# Designing a nanobody against a Burkholderiales pyocin immunity protein

The target is a pyocin immunity protein from Burkholderiales, or possibly one domain of it: MDTDQLVSFLGHSSVHGALDAFLSAHGITRRPRLSDSYPYKVATPVPGLALAFEDSAQVQALHMARKSDGEFVLHELYFDCDPKKHSGAFFQGLLPLGMGAARSMAQIEAALGTPRVRRDTTNPRFPGLFASYLAKEGIVVQLKFTDAEGSALKFVRVGLLDSRHVAQGLA

The starting binder is a nanobody (VHH): QVQLQESGGGLVQAGGSLRLSCAVSGISVSELPFYWYRQAPGKQRELVAIILVNGSTIYADSAKGRFTISRDNTKNTVYLQMDNLKPEDTAVYYCNALFLFDYYWGQGTQVTVSS

A model of the two together, with the target as the first chain:
């Protein structure tokens, strides 16, 4: 699955023709519905890769830049990279936006440069380095590492810029 | 386990005030963003307010100027102060936190505003 092509679909609705065709071609037949439990996640056949859709009311409330009409907008890609996941149920493919096979903060910095935000979390239940980037027009990358040194990725979130990112100084 | 428990709902006259509480266990209220949502019968869930990790707040247009979200780190509790209540504020109010890629919801508290 081409993860840069997925990034190109951020802001498109679940009924956008090219996105719908792409998902179907990759064996992803489920689409979000208002009757589903929030959040509107769609699992993929790729371990550790999930898609998040947002309803139009929330898209409007958080000022997400949508590209097409429809109730549900693809607003975020989630990559669970934590190698401690059971039975290899973590993402081992190529990360988008030039990150590729990078899995350490040093490798991410070589690919993306200096992050907008770099901090250790104060949450003792969720330790480790946090970094964020404004990677390209309206796209935010948020990364969490397993330790303060940034030795290994825990997760990557690639999503539309919204009011929450702005309010926290991430953009 | 992150757990959220709402309280403070009830019946109130239009123009009145209520303070909702969301008791949080399993994580500090200062370490995640917290949300208030509401859902009236037959309507879609609606965002009301957000408090972010850095203390910044975001309000839906329907809540601006009347509602205030806050937190108390000592009591590990998130609040929604609702002033100048209107019948259209009648709904079940839910607190919510996003941890990792999963949302944690409370069970909700009913607010009923009589005209």
């Amino acid at each position: 699955m081409d993860t840069d092509q997925l990034v190109s679909f951020l802001g498109h609705s679940s009924v956008h023709g090219a996105l719908d065709a792409f998902l179907s071609a990759h064996g992803i037949t489920r689409r979000p519905r208002l009757s589903d439990s929030y959040p509107y996640k769609v699992a993929t056949p790729v371990p550790g890769l999930a898609l998040a859709f947002e309803d139009s009311a929330q898209v409007q409330a958080l000022h997400m830049a949508r590209k097409s009409d429809g109730e549900f907008v693809l607003h975020e890609l989630y990559f669970d990279c934590d190698p401690k996941k059971h039975s290899g149920a973590f993402f081992q493919g190529l990360l988008p936006l030039g990150m590729g096979a990078a899995r350490s903060m040093a490798q991410i910095e070589a690919a993306l440069g200096t992050p907008r935000v770099r901090r250790d979390t104060t949450n003792p239940r969720f330790p480790g380095l946090f970094a964020s980037y404004l990677a390209k027009e309206g796209i935010v990358v948020q990364l969490k590492f397993t330790d303060a040194e940034g030795s290994a990725l825990k997760f990557v979130r690639v999503g539309l810029l919204d009011s929450r990112h702005v309010a926290q100084g991430l953009a | 386990q992150v757990q959220l428990q709402e309280s403070g709902g009830g019946l109130v006259q239009a123009g009145g005030s209520l303070r909702l509480s969301c008791a949080v266990s399993g994580i500090s209220v200062s370490e995640l963003p917290f949300y208030w949502y509401r859902q009236a019968p037959g309507k879609q869930r609606e965002l009301v307010a957000i408090i972010l990790v850095n203390g910044s707040t975001i309000y839906a247009d329907s809540a601006k100027g009347r509602f205030t979200i806050s937190r108390d780190n000592t009591k590990n509790t998130v609040y929604l102060q609702m002033d100048n209540l209107k019948p259209e504020d009648t709904a079940v109010y839910y607190c919510n936190a996003l941890f990792l890629f999963d949302y944690y919801w409370g069970q909700g508290t009913q607010v009923t505003v009589s005209s």

The site spans target strands carrying Y78, F155 and the basic residues K41, K144, K154 and R157, loops bearing Y38, P39, N123, R125 and F126, and a helical patch around R164. Numbering is sequential along each chain and follows no antibody scheme. All structures and outcomes here are computed, and none has been measured. Each candidate is built on and compared with the reference, the best design so far.

1. What does G26P/Y35I/Y103P do to the starting design? Predicted affinity falls sharply. Originally, binder G26 hydrogen-bonds through its backbone to target R125, while binder Y35 and Y103 hydrogen-bond to target R164 and Y38. The variant cannot be placed reliably, so lost hydroxyls and proline's backbone constraints are only possible causes.

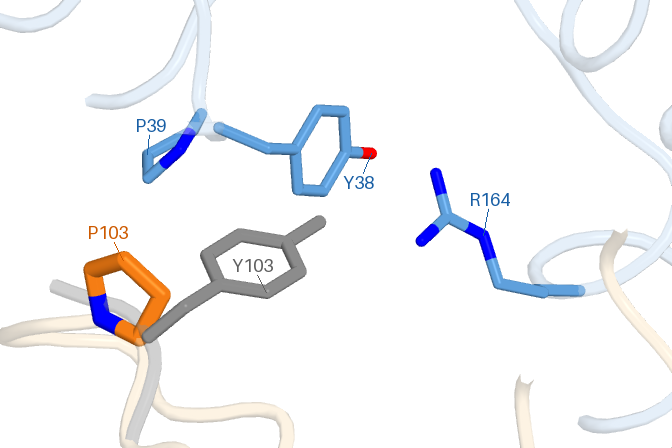
Y103P overlaid on the earlier pose near target Y38, P39 and R164, with the old side chain gray, the new one orange and target residues blue. In every panel, a dashed line is a polar contact in that particular model; only those that persist from model to model count as bonds in the text.

2. How does L100E in CDR3 fare? It is predicted to bind more tightly and becomes the reference. The leucine lay against target F126 and F155; glutamate keeps the F155 contact and forms a salt bridge with target K154. An acid probably suits this spot because lysines border the aromatic surface.

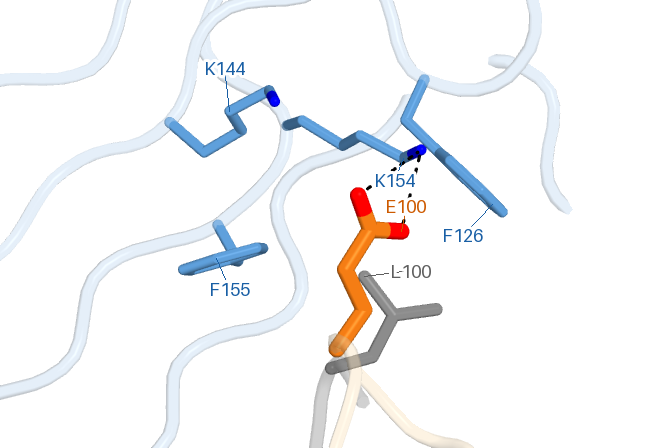
L100E with target F126, K144, K154 and F155.

3. What follows from I58P/F99L/Y103V? This candidate comes out far behind in the prediction. In the reference, binder I58 rests on target S163 and R164, binder F99 on target F126, and binder Y103 on target P39. Smaller side chains may weaken that packing, but no dependable pose shows which change matters.

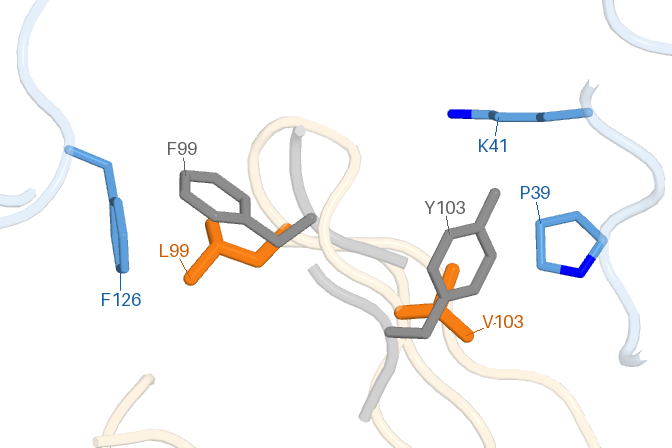
Y103V and F99L overlaid on the earlier pose near target P39, K41 and F126.

4. Does Y103H make a difference? Predicted affinity is about the same. Histidine keeps the tyrosine's contact with target P39 and also meets Y38, while binder D102 pairs with target K41. The smaller ring seems an adequate replacement, but is not carried forward.

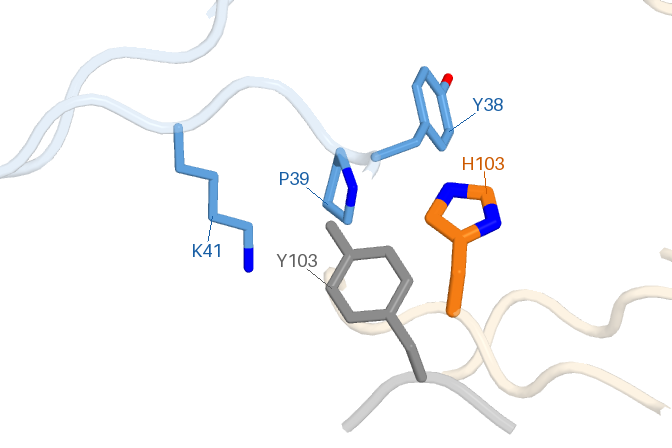
Y103H with target Y38, P39 and K41.

5. Where does I27F/E31T/S56T land? Predicted affinity is lower. Binder F27 keeps the contact with target F126 and adds N123, but T31 loses the hydrogen bond to that asparagine. Binder T56 touches target A167 without serine's bond to its backbone. These losses may outweigh a new salt bridge from binder E100 to target K144.

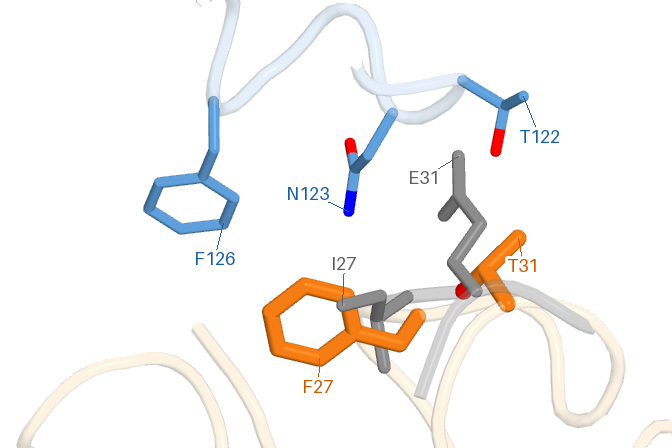
I27F and E31T with target T122, N123 and F126.

6. What is the effect of E31L/F101L/Y103H? The prediction hardly moves. Binder L31 packs against target N123 in place of a hydrogen bond, and binder H103 stays on target P39. Where binder F101 lay on target Y78, leucine also reaches D80, F155 and R157 and makes a backbone hydrogen bond to K41. Gains and losses may cancel, or all may be small.

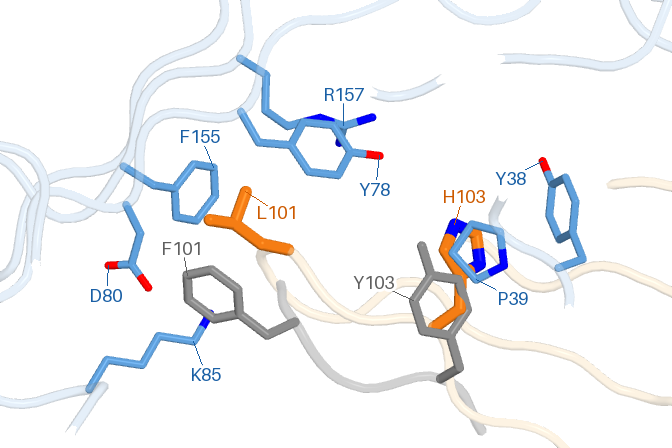
F101L and Y103H with target Y38, P39, Y78, D80, F155 and R157.

7. How does L52Y/F101N/Y103S compare? It is predicted to bind far more weakly, and its pose is uncertain. Binder L52 had covered target R164 and Q168, while binder F101 and Y103 lay on target Y78 and P39. Replacing both rings with small polar groups may strip away packing, though the bulkier Y52 could also contribute.

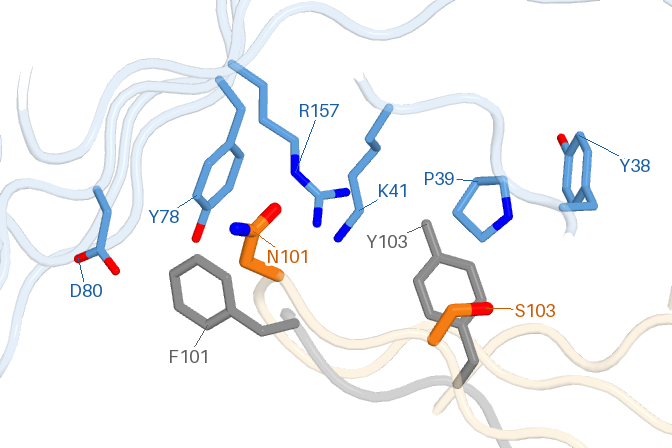
F101N and Y103S with target Y38, P39, K41, Y78, D80 and R157.

8. What happens with V53D/F101K/Y103H? Predicted affinity holds roughly level. Binder V53 only grazed target Q168; aspartate hydrogen-bonds to it and pairs with target R119. Binder K101 and H103 preserve the contacts with target Y78 and P39, but the lysine sits near target K85, where repulsion may offset the new salt bridge.

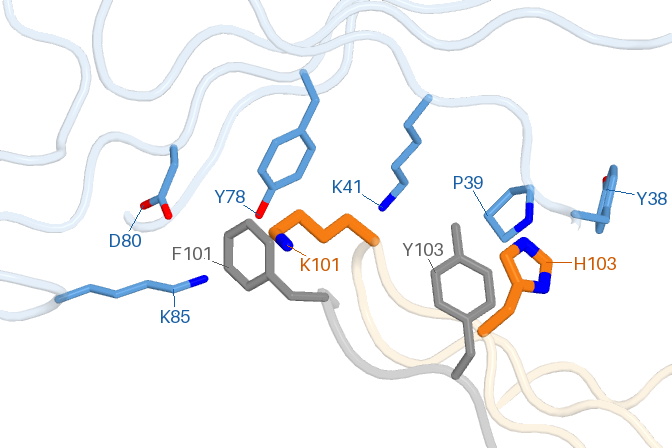
F101K and Y103H with target Y38, P39, K41, Y78, D80 and K85.

9. What does F101L do alone? It roughly ties with the reference in the prediction. Leucine again extends the packing from target Y78 to D80, F155 and R157, and binder E100 gains a salt bridge to target K144. The ring appears dispensable, yet the extra contacts bring no clear benefit.

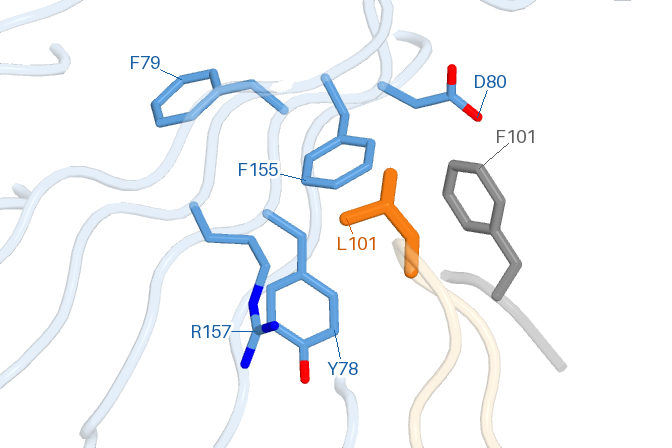
F101L with target Y78, F79, D80, F155 and R157.

10. How does Y103Q perform? Predicted affinity is little changed. Glutamine lies against target Y38 as well as P39, suggesting that this position needs no aromatic ring. Elsewhere, binder I27 gains contact with target R125, and binder Y35 loses its packing against target R164.

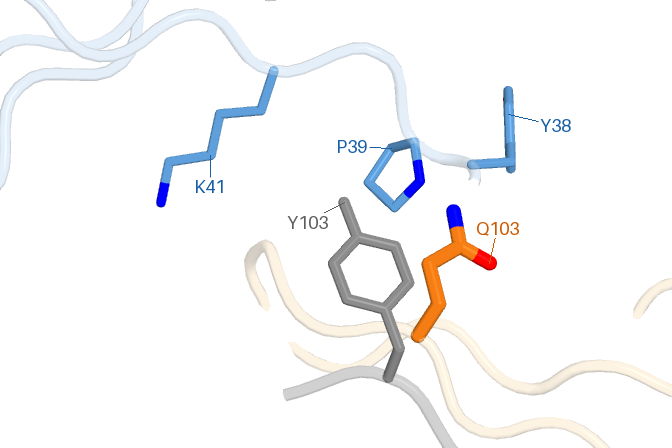
Y103Q with target Y38, P39 and K41.

11. Does L98S shift the result? The prediction stays about even. The leucine only brushed target R157, and serine makes no lasting contact, so this hydrophobic side chain was probably contributing little.

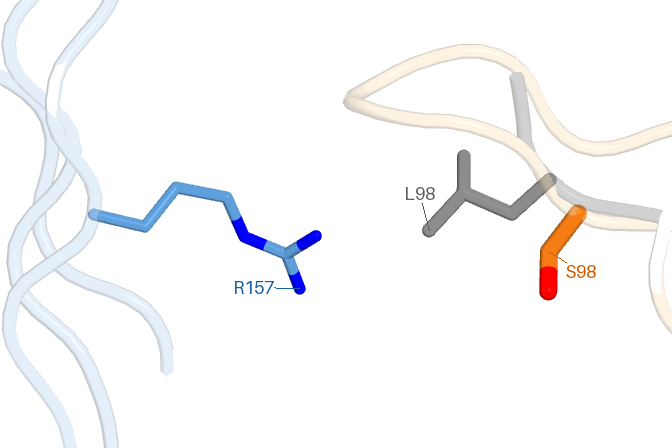
L98S with target R157.

12. What comes of G26D in CDR1? Predicted affinity remains similar. Glycine scarcely met target R125, whereas aspartate forms a salt bridge with it, and binder E100 again pairs with target K144. The contacts do not explain the lack of gain.

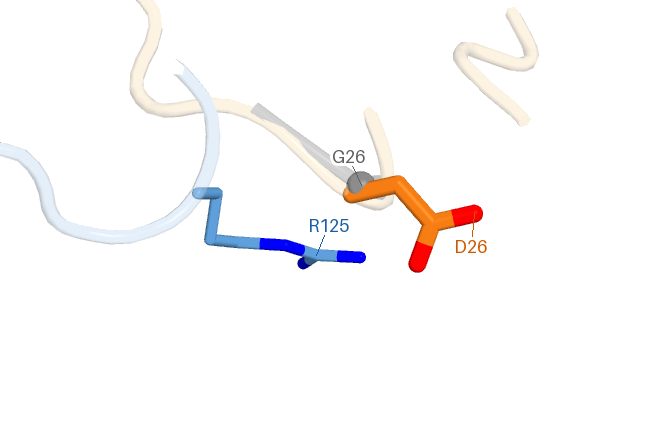
G26D with target R125.

13. How does E31T/L52M/Y103M turn out? It is predicted to bind more weakly. The methionines preserve packing against target R164, Q168 and P39, but binder T31 loses the hydrogen bond to target N123. Both candidates containing E31T fall behind, though neither isolates it. Candidate 6 lost the same bond and held level, so that loss is an incomplete explanation.

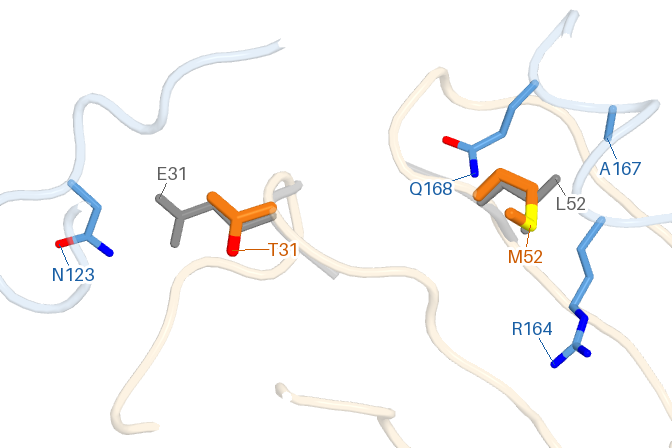
L52M and E31T with target N123, R164, A167 and Q168.

14. What does S28A/L98E/F101L do? Predicted affinity rises, and these substitutions join L100E in the new reference. Binder E98 turns a marginal contact with target R157 into a salt bridge, and binder L101 spreads across target Y78, D80, F155 and R157. Binder E100 adds a salt bridge to target K144 and a backbone hydrogen bond to R157. Since binder position 28 makes no stable contact before or after, and F101L alone was neutral, L98E is the likeliest contributor, but it may depend on the combination.

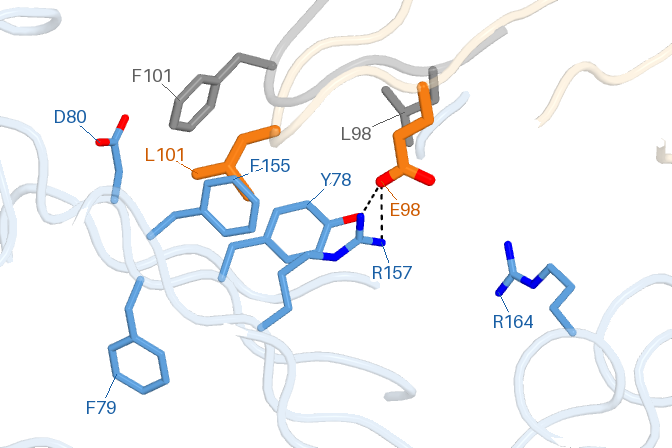
F101L and L98E with target Y78, F79, D80, F155, R157 and R164.

15. Where does G26W/I58D/E100Y stand? Predicted affinity is far lower, and the binder shifts position. Binder W26 loses the backbone bond to target R125, and binder D58 leaves target S163 and R164 for a hydrogen bond to H63. Binder Y100 rests on target F126, giving up the salt bridges to K144 and K154. Losing that acid plausibly hurts, given candidate 2, but its share cannot be separated.

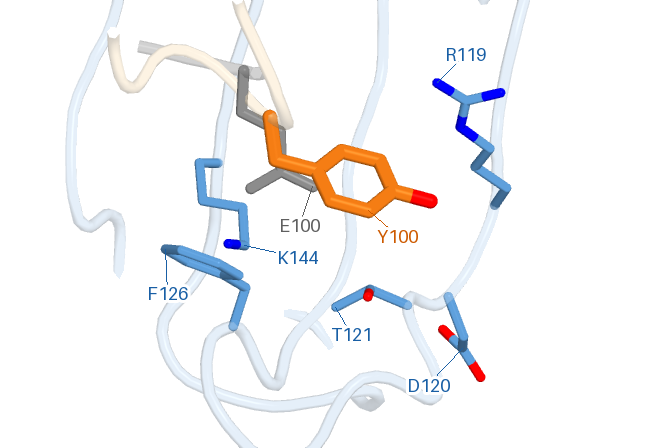
E100Y near target R119, D120, T121, F126 and K144, with the old binder overlaid on the new pose.

16. What changes with Y103L? Predicted affinity stays close to that of the reference. Leucine retains the packing against target Y38 and P39 but lacks tyrosine's hydrogen bond to target Y78. That bond may be minor, or balanced by a new one from binder R45 to target Q58.

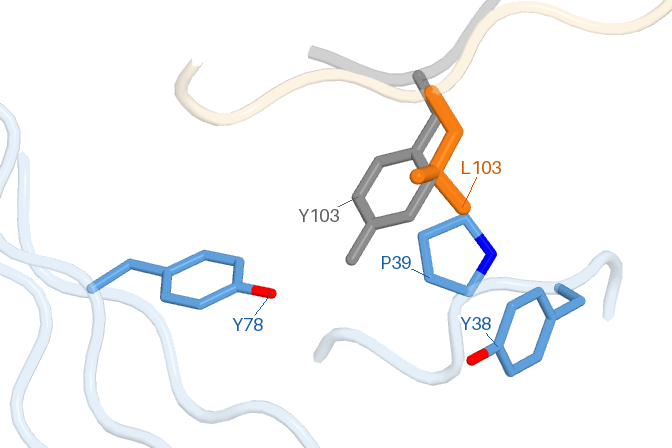
Y103L with target Y38, P39 and Y78.

17. How does E98D compare? It comes out about equal in the prediction, so the reference keeps E98. The shorter acid still pairs with target R157, suggesting that the interaction tolerates either length.

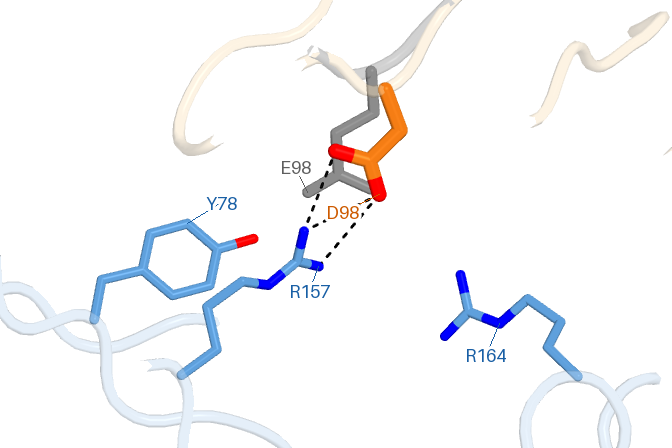
E98D with target Y78, R157 and R164.

The best design is candidate 14, which carries S28A/L98E/L100E/F101L and is predicted to bind far more tightly than the starting nanobody: QVQLQESGGGLVQAGGSLRLSCAVSGIAVSELPFYWYRQAPGKQRELVAIILVNGSTIYADSAKGRFTISRDNTKNTVYLQMDNLKPEDTAVYYCNAEFELDYYWGQGTQVTVSS

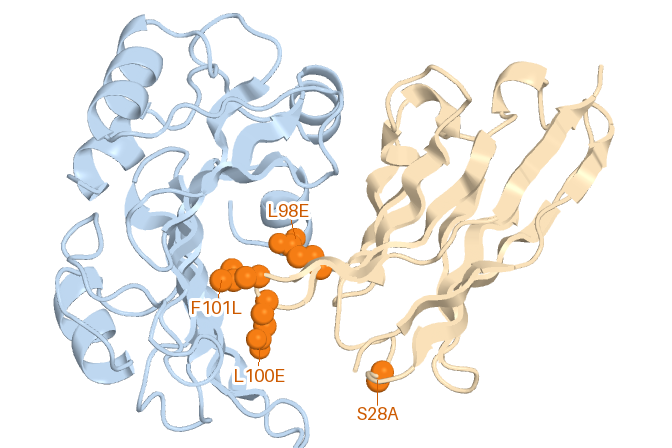
The final complex, with the target pale blue, the binder pale orange and side chains that differ from the start as orange spheres.

Against this target, the predictions favor acidic CDR3 residues facing the basic strands. Glutamate at binder position 100, beside target K144 and K154, has the clearest support, and either glutamate or aspartate at binder position 98 pairs with target R157. Extra salt bridges do not always help, as G26D shows.

Around those charges, the predictions favor side chains large enough to pack. Binder position 101 accepts leucine or phenylalanine against target Y78. Binder position 103 accepts tyrosine, histidine, glutamine or leucine against target Y38 and P39. The best design also keeps binder I27 and F99 on target F126, binder Y35, I50, L52 and I58 around target R164, and hydrogen bonds from binder G26 and E31 to target R125 and N123.

The warnings all come from combined substitutions, so each is tentative. The predictions favor avoiding prolines at contact positions, small residues at binder position 103, threonine at 31, and combinations that remove the acid at 100 or disturb the packing around target R164.